# A nanobody at the surface of a fish phosphatase

The starting design was a 124-residue nanobody that sat with all three CDR loops against a protein-tyrosine-phosphatase from teleost fish.

The target sequence, possibly one domain of the protein: MLQLCKVTESLFISNARSACTDELLQKEAVSLCINVSKQQPCPSARVSTLRVPAYDDPNEDLRAHFDRCADAILSEAARGGRTVVYCKNGRSRSATICIAYLMKHQRLSLTEAYELVKSARSVVEPNPGFWAQLERYEQDLRSTGSARSSLNVSPS

The starting nanobody: QVQLQESGGGLVQPGGSLRLSCAASGFTIKFSAMSWVRQAPGEGREWVSGIAPVKGKTDYADSVKGRFTIARDNVKNTLYLLMDSLKSDDTAVYYCAKSEYLSPISPLSDISSWGQGTQVTVSS

A model of the two together, with the target as the first chain:
């Protein structure tokens, strides 16, 4: 079934077939696509697209892309736009990027972010390697917020 | 344009009940973190209760746990606060609030939009 699954007011998750269906993109006023795959097509030239080449493999390094993707989603929402994040099946790679955004910019814990994305798209299940990367990202986000205030013990 | 309009406040005796409503427009309440915040005369604003987007997990300040219930109607795009066992120190202006973020417990600094408030007075 072709559908864009709504995660927030401005964020969708889907499989590649749905994200490459111009009618669905137009109906939801999607202005940015984030393609988290090596081989899946990008949609038409009328929609801005960011490619994150990755396999659905526990050894892939998605963490290296979390900040750039999360910031792109935030920036698009701030200008009134809407984003779809997709991979082949809309299950693992795209979910991982959505979760990273929700943790960084919507102040959700990993568990809260996962539950929100899962409620929007029931097949969501990041692979165990991506889950481990999300756990480290949660720690990094907490440490960056806390570390700059609590671990900055150098005399000023 | 985000707008929040509270209603349902009034005068009530201790032990009484009230239901506050907040009609929301310009955004979809289901996908937002929403709160009730109150301000007693001469005091700062105090977070009372919040509800998370979508699944709607709720949380409450210790001072109101067991007496107040936050709820929403996604069809009417309306937030509610059901207040039972009211005490004189519940007297305040109650504000409906929309958070900038999706965390269900939002510091007051994270609130992006406020209603005009509705007065609740509990008098002995």
């Amino acid at each position: 079934m072709l559908q864009l699954c709504k995660v927030t007011e401005s964020l969708f998750i889907s499989n590649a077939r749905s994200a490459c269906t111009d009618e669905l993109l137009q109906k939801e006023a999607v202005s940015l696509c984030i393609n988290v795959s090596k081989q899946q097509p990008c949609p038409s030239a009328r929609v801005s697209t960011l490619r994150v080449p990755a396999y659905d493999d526990p050894n892939e390094d998605l963490r290296a892309h979390f900040d750039r993707c999360a910031d792109a989603i935030l920036s698009e929402a701030a200008r009134g736009g809407r984003t779809v994040v997709y991979c082949k099946n809309g299950r693992s790679r795209s979910a991982t990027i959505c979760i990273a955004y929700l943790m960084k910019h919507q102040r959700l814990s990993l568990t809260e972010a996962y539950e929100l994305v899962k409620s929007a798209r029931s097949v969501v299940e990041p692979n165990p390697g991506f889950w481990a990367q999300l756990e480290r990202y949660e720690q990094d986000l907490r440490s960056t917020g806390s570390a700059r205030s609590s671990l900055n013990v150098s005399p000023s | 344009q985000v707008q929040l309009q509270e209603s349902g406040g009034g005068l009530v005796q201790p032990g009484g009940s009230l239901r506050l409503s907040c009609a929301a427009s310009g955004f979809t309440i289901k996908f937002s973190a929403m709160s009730w915040v109150r301000q007693a005369p001469g005091e700062g604003r105090e977070w009372v209760s919040g509800i998370a987007p979508v699944k709607g997990k709720t949380d409450y300040a210790d001072s109101v746990k067991g007496r107040f219930t936050i709820a929403r109607d996604n069809v009417k795009n309306t937030l509610y606060l059901l207040m039972d066992s009211l005490k004189s120190d519940d007297t305040a202006v109650y504000y409906c609030a929309k958070s900038e973020y999706l965390s269900p417990i939002s510091p007051l600094s994270d609130i992006s939009s406020w209603g005009q408030g509705t007065q609740v007075t509990v008098s002995s």

Every structure and every change in binding here came from computation, and none was measured. Numbering runs sequentially along each chain, with no antibody scheme.

In CDR1, Thr28 hydrogen-bonded to target Glu9, while Phe31 lay across the target strand of Lys6, Val7 and Thr8. In CDR2, Val54 and Lys55 rested on the target's helical Leu116 and Ser119, respectively. In CDR3, Tyr101, Leu102 and Asp110 gathered around target Gln106, Arg107 and Leu108. Each round began from the best design so far, which we'll call the template.

## The middle of CDR3

Round one tried L102G, which was predicted to underperform the template by a wide margin. The binder's leucine had nestled against target Gln106 and Leu108 while its backbone hydrogen-bonded to Gln106. With glycine, no reliable pose emerged. Removing the side chain probably cost both nonpolar contact and the restraint that kept the backbone aligned.

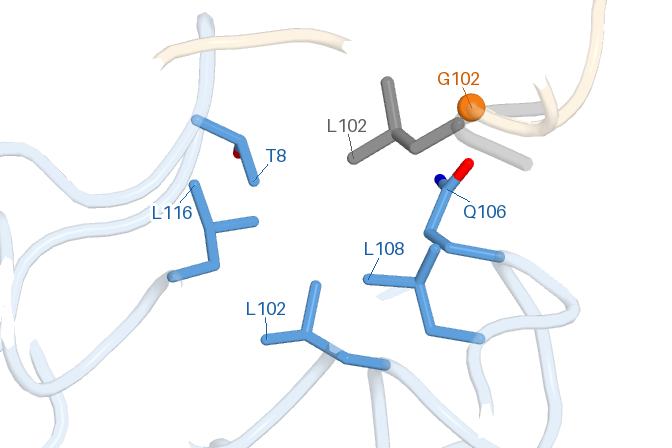
L102G is overlaid on the earlier pose, with the old side chain gray, the new residue orange, and target residues including Gln106 and Leu108 blue. Each close-up shows one of several predicted models, with close polar atoms joined by dashes; only those that persist from model to model count as bonds in the text.

Taken on its own, P104R in round two appeared to favor binding in the prediction. Proline had only grazed target Glu112, whereas the long, positively charged arginine formed a salt bridge with it, a plausible source of the gain in this pose. This variant became the template.

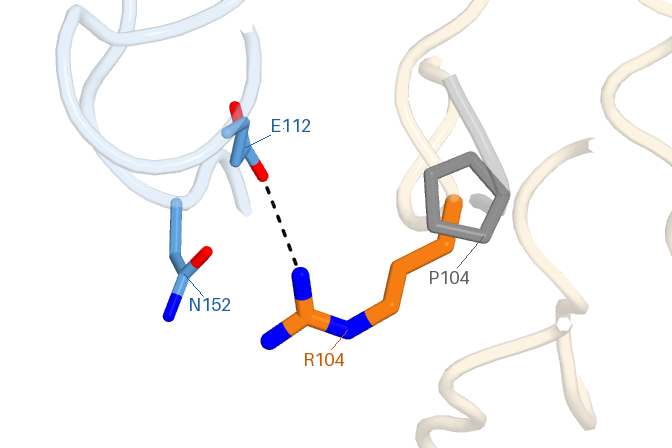
P104R is shown with target Glu112 and Asn152.

## CDR1 and the flanks of CDR3

From what the model said, T28Y in round three likely diminished binding greatly. Threonine had hydrogen-bonded to target Glu9 through both backbone and side chain. Tyrosine kept the backbone bond, but its side chain merely leaned on Glu9, and the nanobody shifted. A hydroxyl close to the backbone seemed to suit this glutamate better than one at the end of a ring.

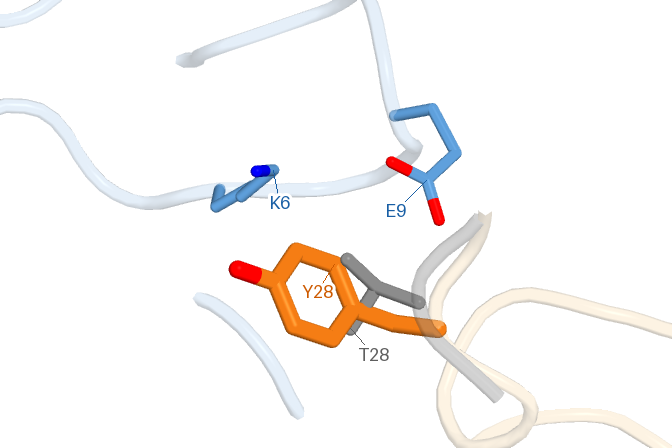
T28Y is shown with target Lys6 and Glu9.

Round four brought I105W, whose computed standing fell far below the template's. Isoleucine had rested against target Asn152, and the tryptophan variant could not be placed with confidence. The large indole may have fitted poorly where a smaller, branched side chain had sat.

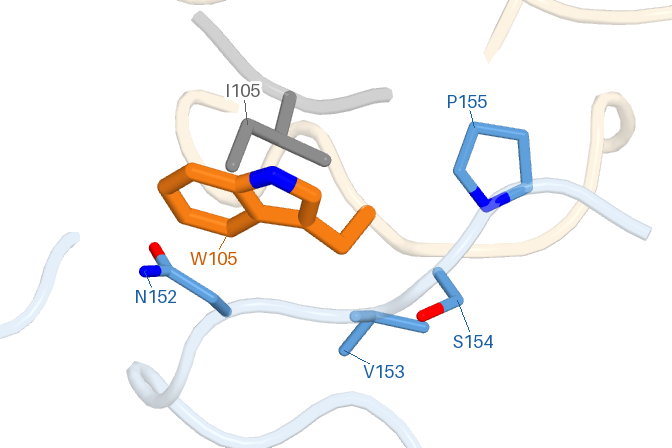
I105W is overlaid on the earlier pose beside target Asn152 through Pro155.

Taken as a pair, F27Y and D110Y in round five appeared to strongly disfavor modelled binding. Binder Phe27 had just brushed target Glu9, while binder Asp110 had formed salt bridges with target Arg107 and Arg148. The variant had no dependable pose. Losing a negative charge beside those arginines was a plausible cause, though neither mutation was tested alone.

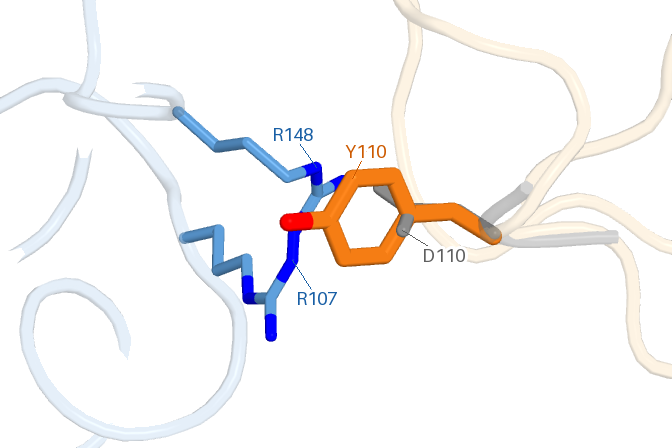
D110Y is overlaid on the earlier pose beside target Arg107 and Arg148.

By the model's account, I105V in round six likely weakened binding a great deal. Valine kept isoleucine's branching and was just one carbon smaller, yet the contact with target Asn152 gave way to an uncertain placement. That contact hardly explained so large an effect.

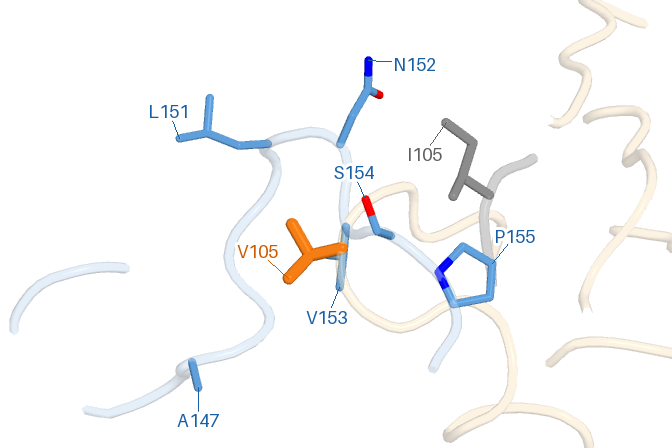
I105V is overlaid on the earlier pose near target Leu151, Asn152 and Val153.

Round seven combined T28I and E100L, and was predicted to trail the template badly. Binder Thr28 had hydrogen-bonded to target Glu9, and binder Glu100 had lightly touched target Gln106. With both made nonpolar, no convincing complex appeared. Isoleucine's lack of a hydroxyl fitted the lesson of round three, but either mutation could have been responsible.

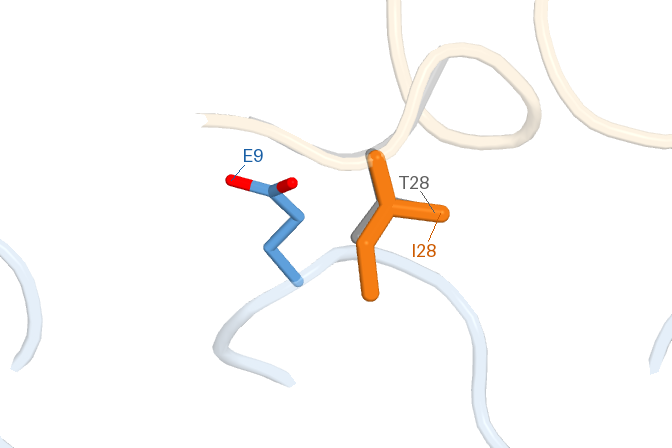
T28I is overlaid on the earlier pose beside target Glu9.

## The nonpolar contacts

Considered alone, L102Y in round eight appeared to disfavor predicted binding heavily. Leucine's fit against target Gln106 and Leu108, and its backbone pairing with Gln106, gave way to an unresolved pose. Since glycine had also fared poorly, the site seemed to prefer a medium-sized, nonpolar side chain.

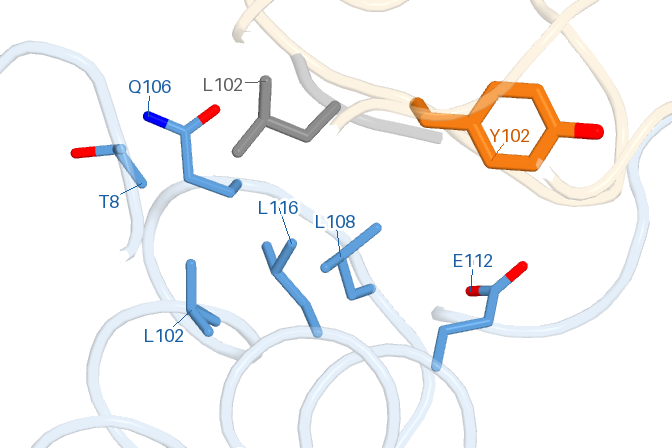
L102Y is overlaid on the earlier pose near target Gln106, Leu108 and Leu116.

According to the model, F31R with I105P in round nine likely reduced binding sharply. Binder Phe31 had covered target Lys6, Val7 and Thr8, and binder Ile105 had met target Asn152. The variant found no clear position. Arginine may have brought an unwelcome positive charge toward that lysine, or proline may have bent CDR3, but the two effects could not be separated.

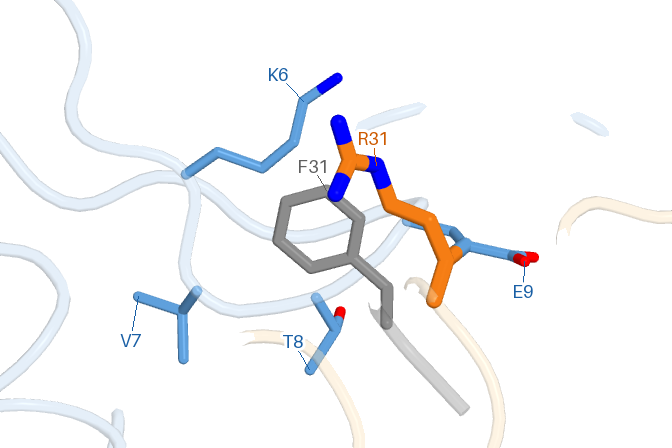
F31R is shown with target Lys6, Val7, Thr8 and Glu9.

Round ten tried P107E, which greatly underperformed the template in the calculation. Proline had lain against target Arg148, so you might have expected glutamate to form a salt bridge there. No trustworthy pose emerged, however, and the contacts did not reveal why.

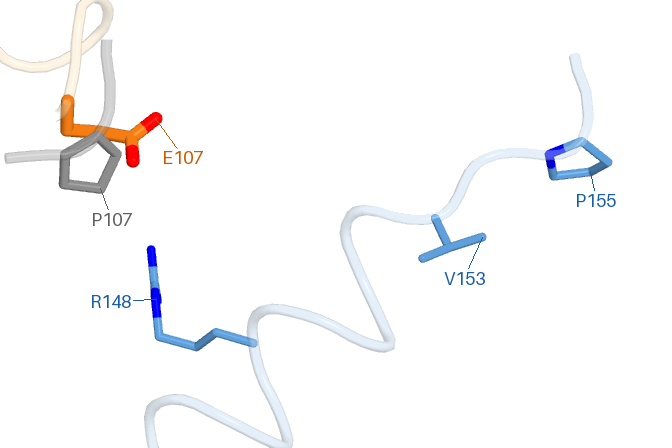
P107E is shown with target Arg148, Val153 and Pro155.

By itself, I105F in round eleven appeared highly unfavorable for computed binding. Where isoleucine had pressed on target Asn152, phenylalanine only skimmed target Glu112. The nanobody moved, and its Leu102 lost the backbone pairing with target Gln106. This suggested that the exact shape at position 105 influenced how the rest of the loop sat.

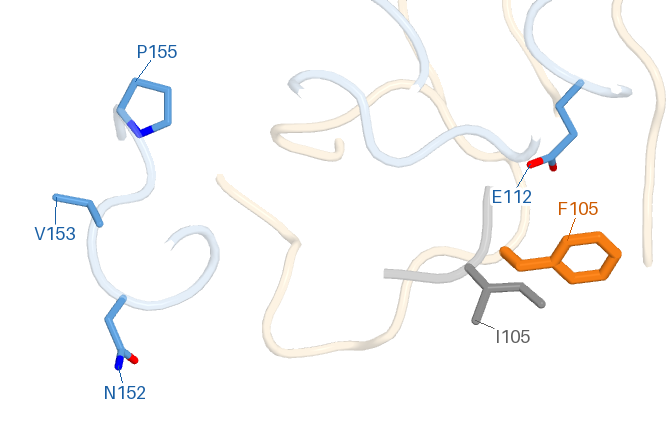
I105F is shown with target Glu112, Asn152, Val153 and Pro155.

## CDR3 along the target's helix and loop

The model indicated that Y101M with I105D, in round twelve, likely diminished binding severely. Binder Tyr101 had lain against target Gln106 and Arg107 and hydrogen-bonded to the arginine, while binder Ile105 had contacted target Asn152. The new complex was too uncertain to read. Methionine lacked the ring and hydroxyl, and aspartate put a charge at a nonpolar position, so either could have mattered.

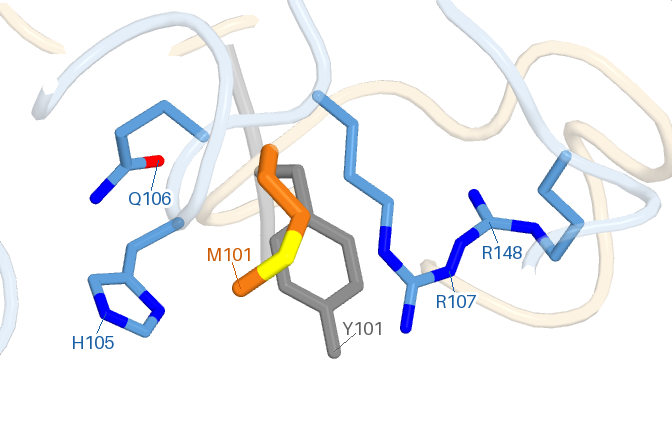
Y101M is overlaid on the earlier pose near target His105, Gln106 and Arg107.

Round thirteen paired R104V with P107G, and was predicted to outperform the template by a wide margin. The salt bridge from binder Arg104 to target Glu112 disappeared, as did the contact between binder Pro107 and target Arg148. Neither new residue touched the target steadily.

The gains lay elsewhere. The pose shifted, and binder Ser103 paired its backbone with that of target Gln106, while its hydroxyl bonded to the backbones of target Gln106 and Arg107. In exchange, binder Leu102 gave up its backbone-to-backbone bond with Gln106, and binder Pro53 left target Leu116. Perhaps flexible glycine let the loop settle differently, but neither mutation could be credited alone. Both went forward into the template.

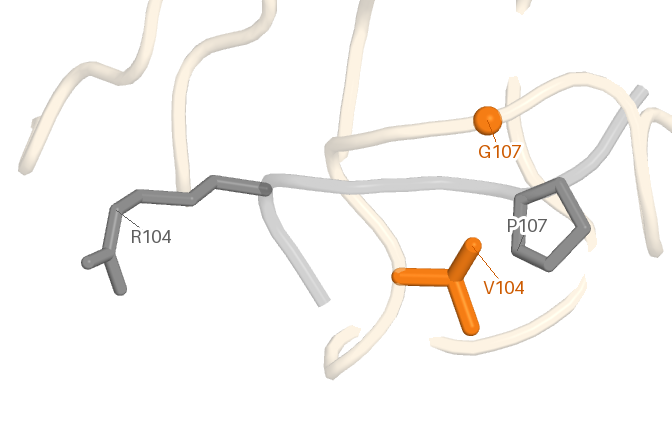
R104V and P107G are shown with the old binder laid onto the new pose and no target residue close enough to draw.

Taken together, Y101S and L102G in round fourteen appeared to disfavor predicted binding strongly. The tyrosine and leucine had covered target Gln106, Arg107 and Leu108 and supplied hydrogen bonds, and their small replacements yielded no credible pose. Too much contact surface had probably gone, though each mutation's share was unknown.

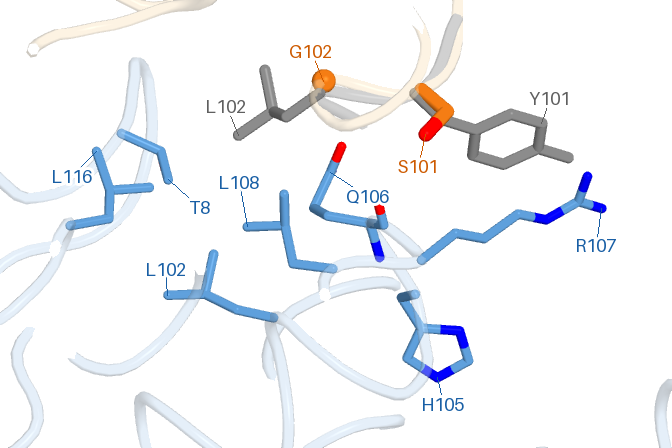
Y101S and L102G are overlaid on the earlier pose near target Gln106, Arg107 and Leu108.

From what the model said, L102Q in round fifteen likely diminished binding greatly. In the template, leucine still rested on target Gln106 and Leu108, with a hydrogen bond from its backbone to Gln106. Glutamine, similar in size but polar, left the placement in doubt, suggesting that nonpolar character mattered as well as size.

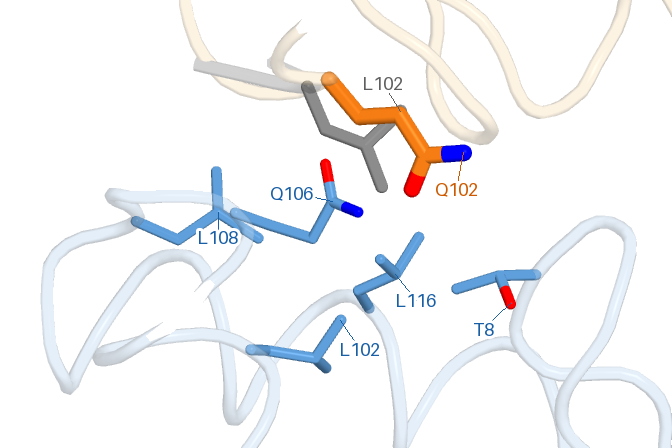
L102Q is overlaid on the earlier pose near target Gln106, Leu108 and Leu116.

## The whole interface

The best design came from round thirteen and differed from the start by P104V and P107G. It was predicted to bind far better than the start, with moderate confidence in its modelled interface.

Its sequence: QVQLQESGGGLVQPGGSLRLSCAASGFTIKFSAMSWVRQAPGEGREWVSGIAPVKGKTDYADSVKGRFTIARDNVKNTLYLLMDSLKSDDTAVYYCAKSEYLSVISGLSDISSWGQGTQVTVSS

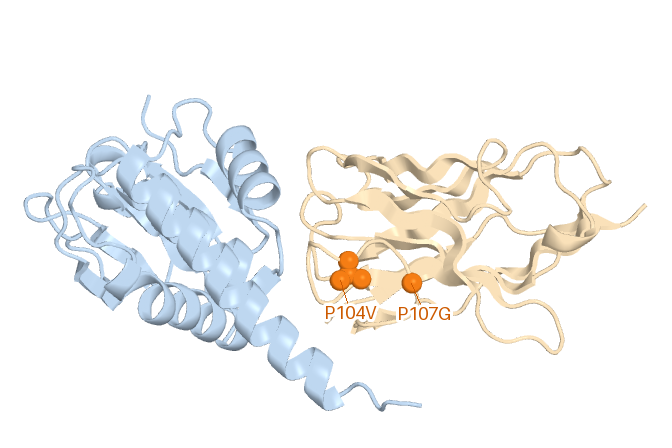
The final complex is shown with the target pale blue, the binder pale orange, and the changes at positions 104 and 107 as orange spheres.

So what did this target want from a binder? The predictions favored a CDR3 fitted closely to target Gln106, Arg107 and Leu108. On the binder, that meant a hydrogen-bonding aromatic at 101, a medium-sized nonpolar side chain at 102, a small hydroxyl at 103 to reach the target backbone, and an acid at 110 to meet the arginine. Around that center, they favored a short hydroxyl at 28 for target Glu9, an aromatic at 31 over the target strand, and a small nonpolar residue at 54 against target Leu116. Of these positions, only 28 and 102 were probed by single mutations.

The predictions argued against shrinking, enlarging or adding polarity to binder Leu102, against a bulky residue at 28, and against glutamate at 107. They also disfavored every replacement tried for binder Ile105, although those all preceded the loop's repositioning. Finally, they preferred valine at 104 together with glycine at 107, a pairing that gave up a peripheral salt bridge and came with new hydrogen bonds to the target's backbone.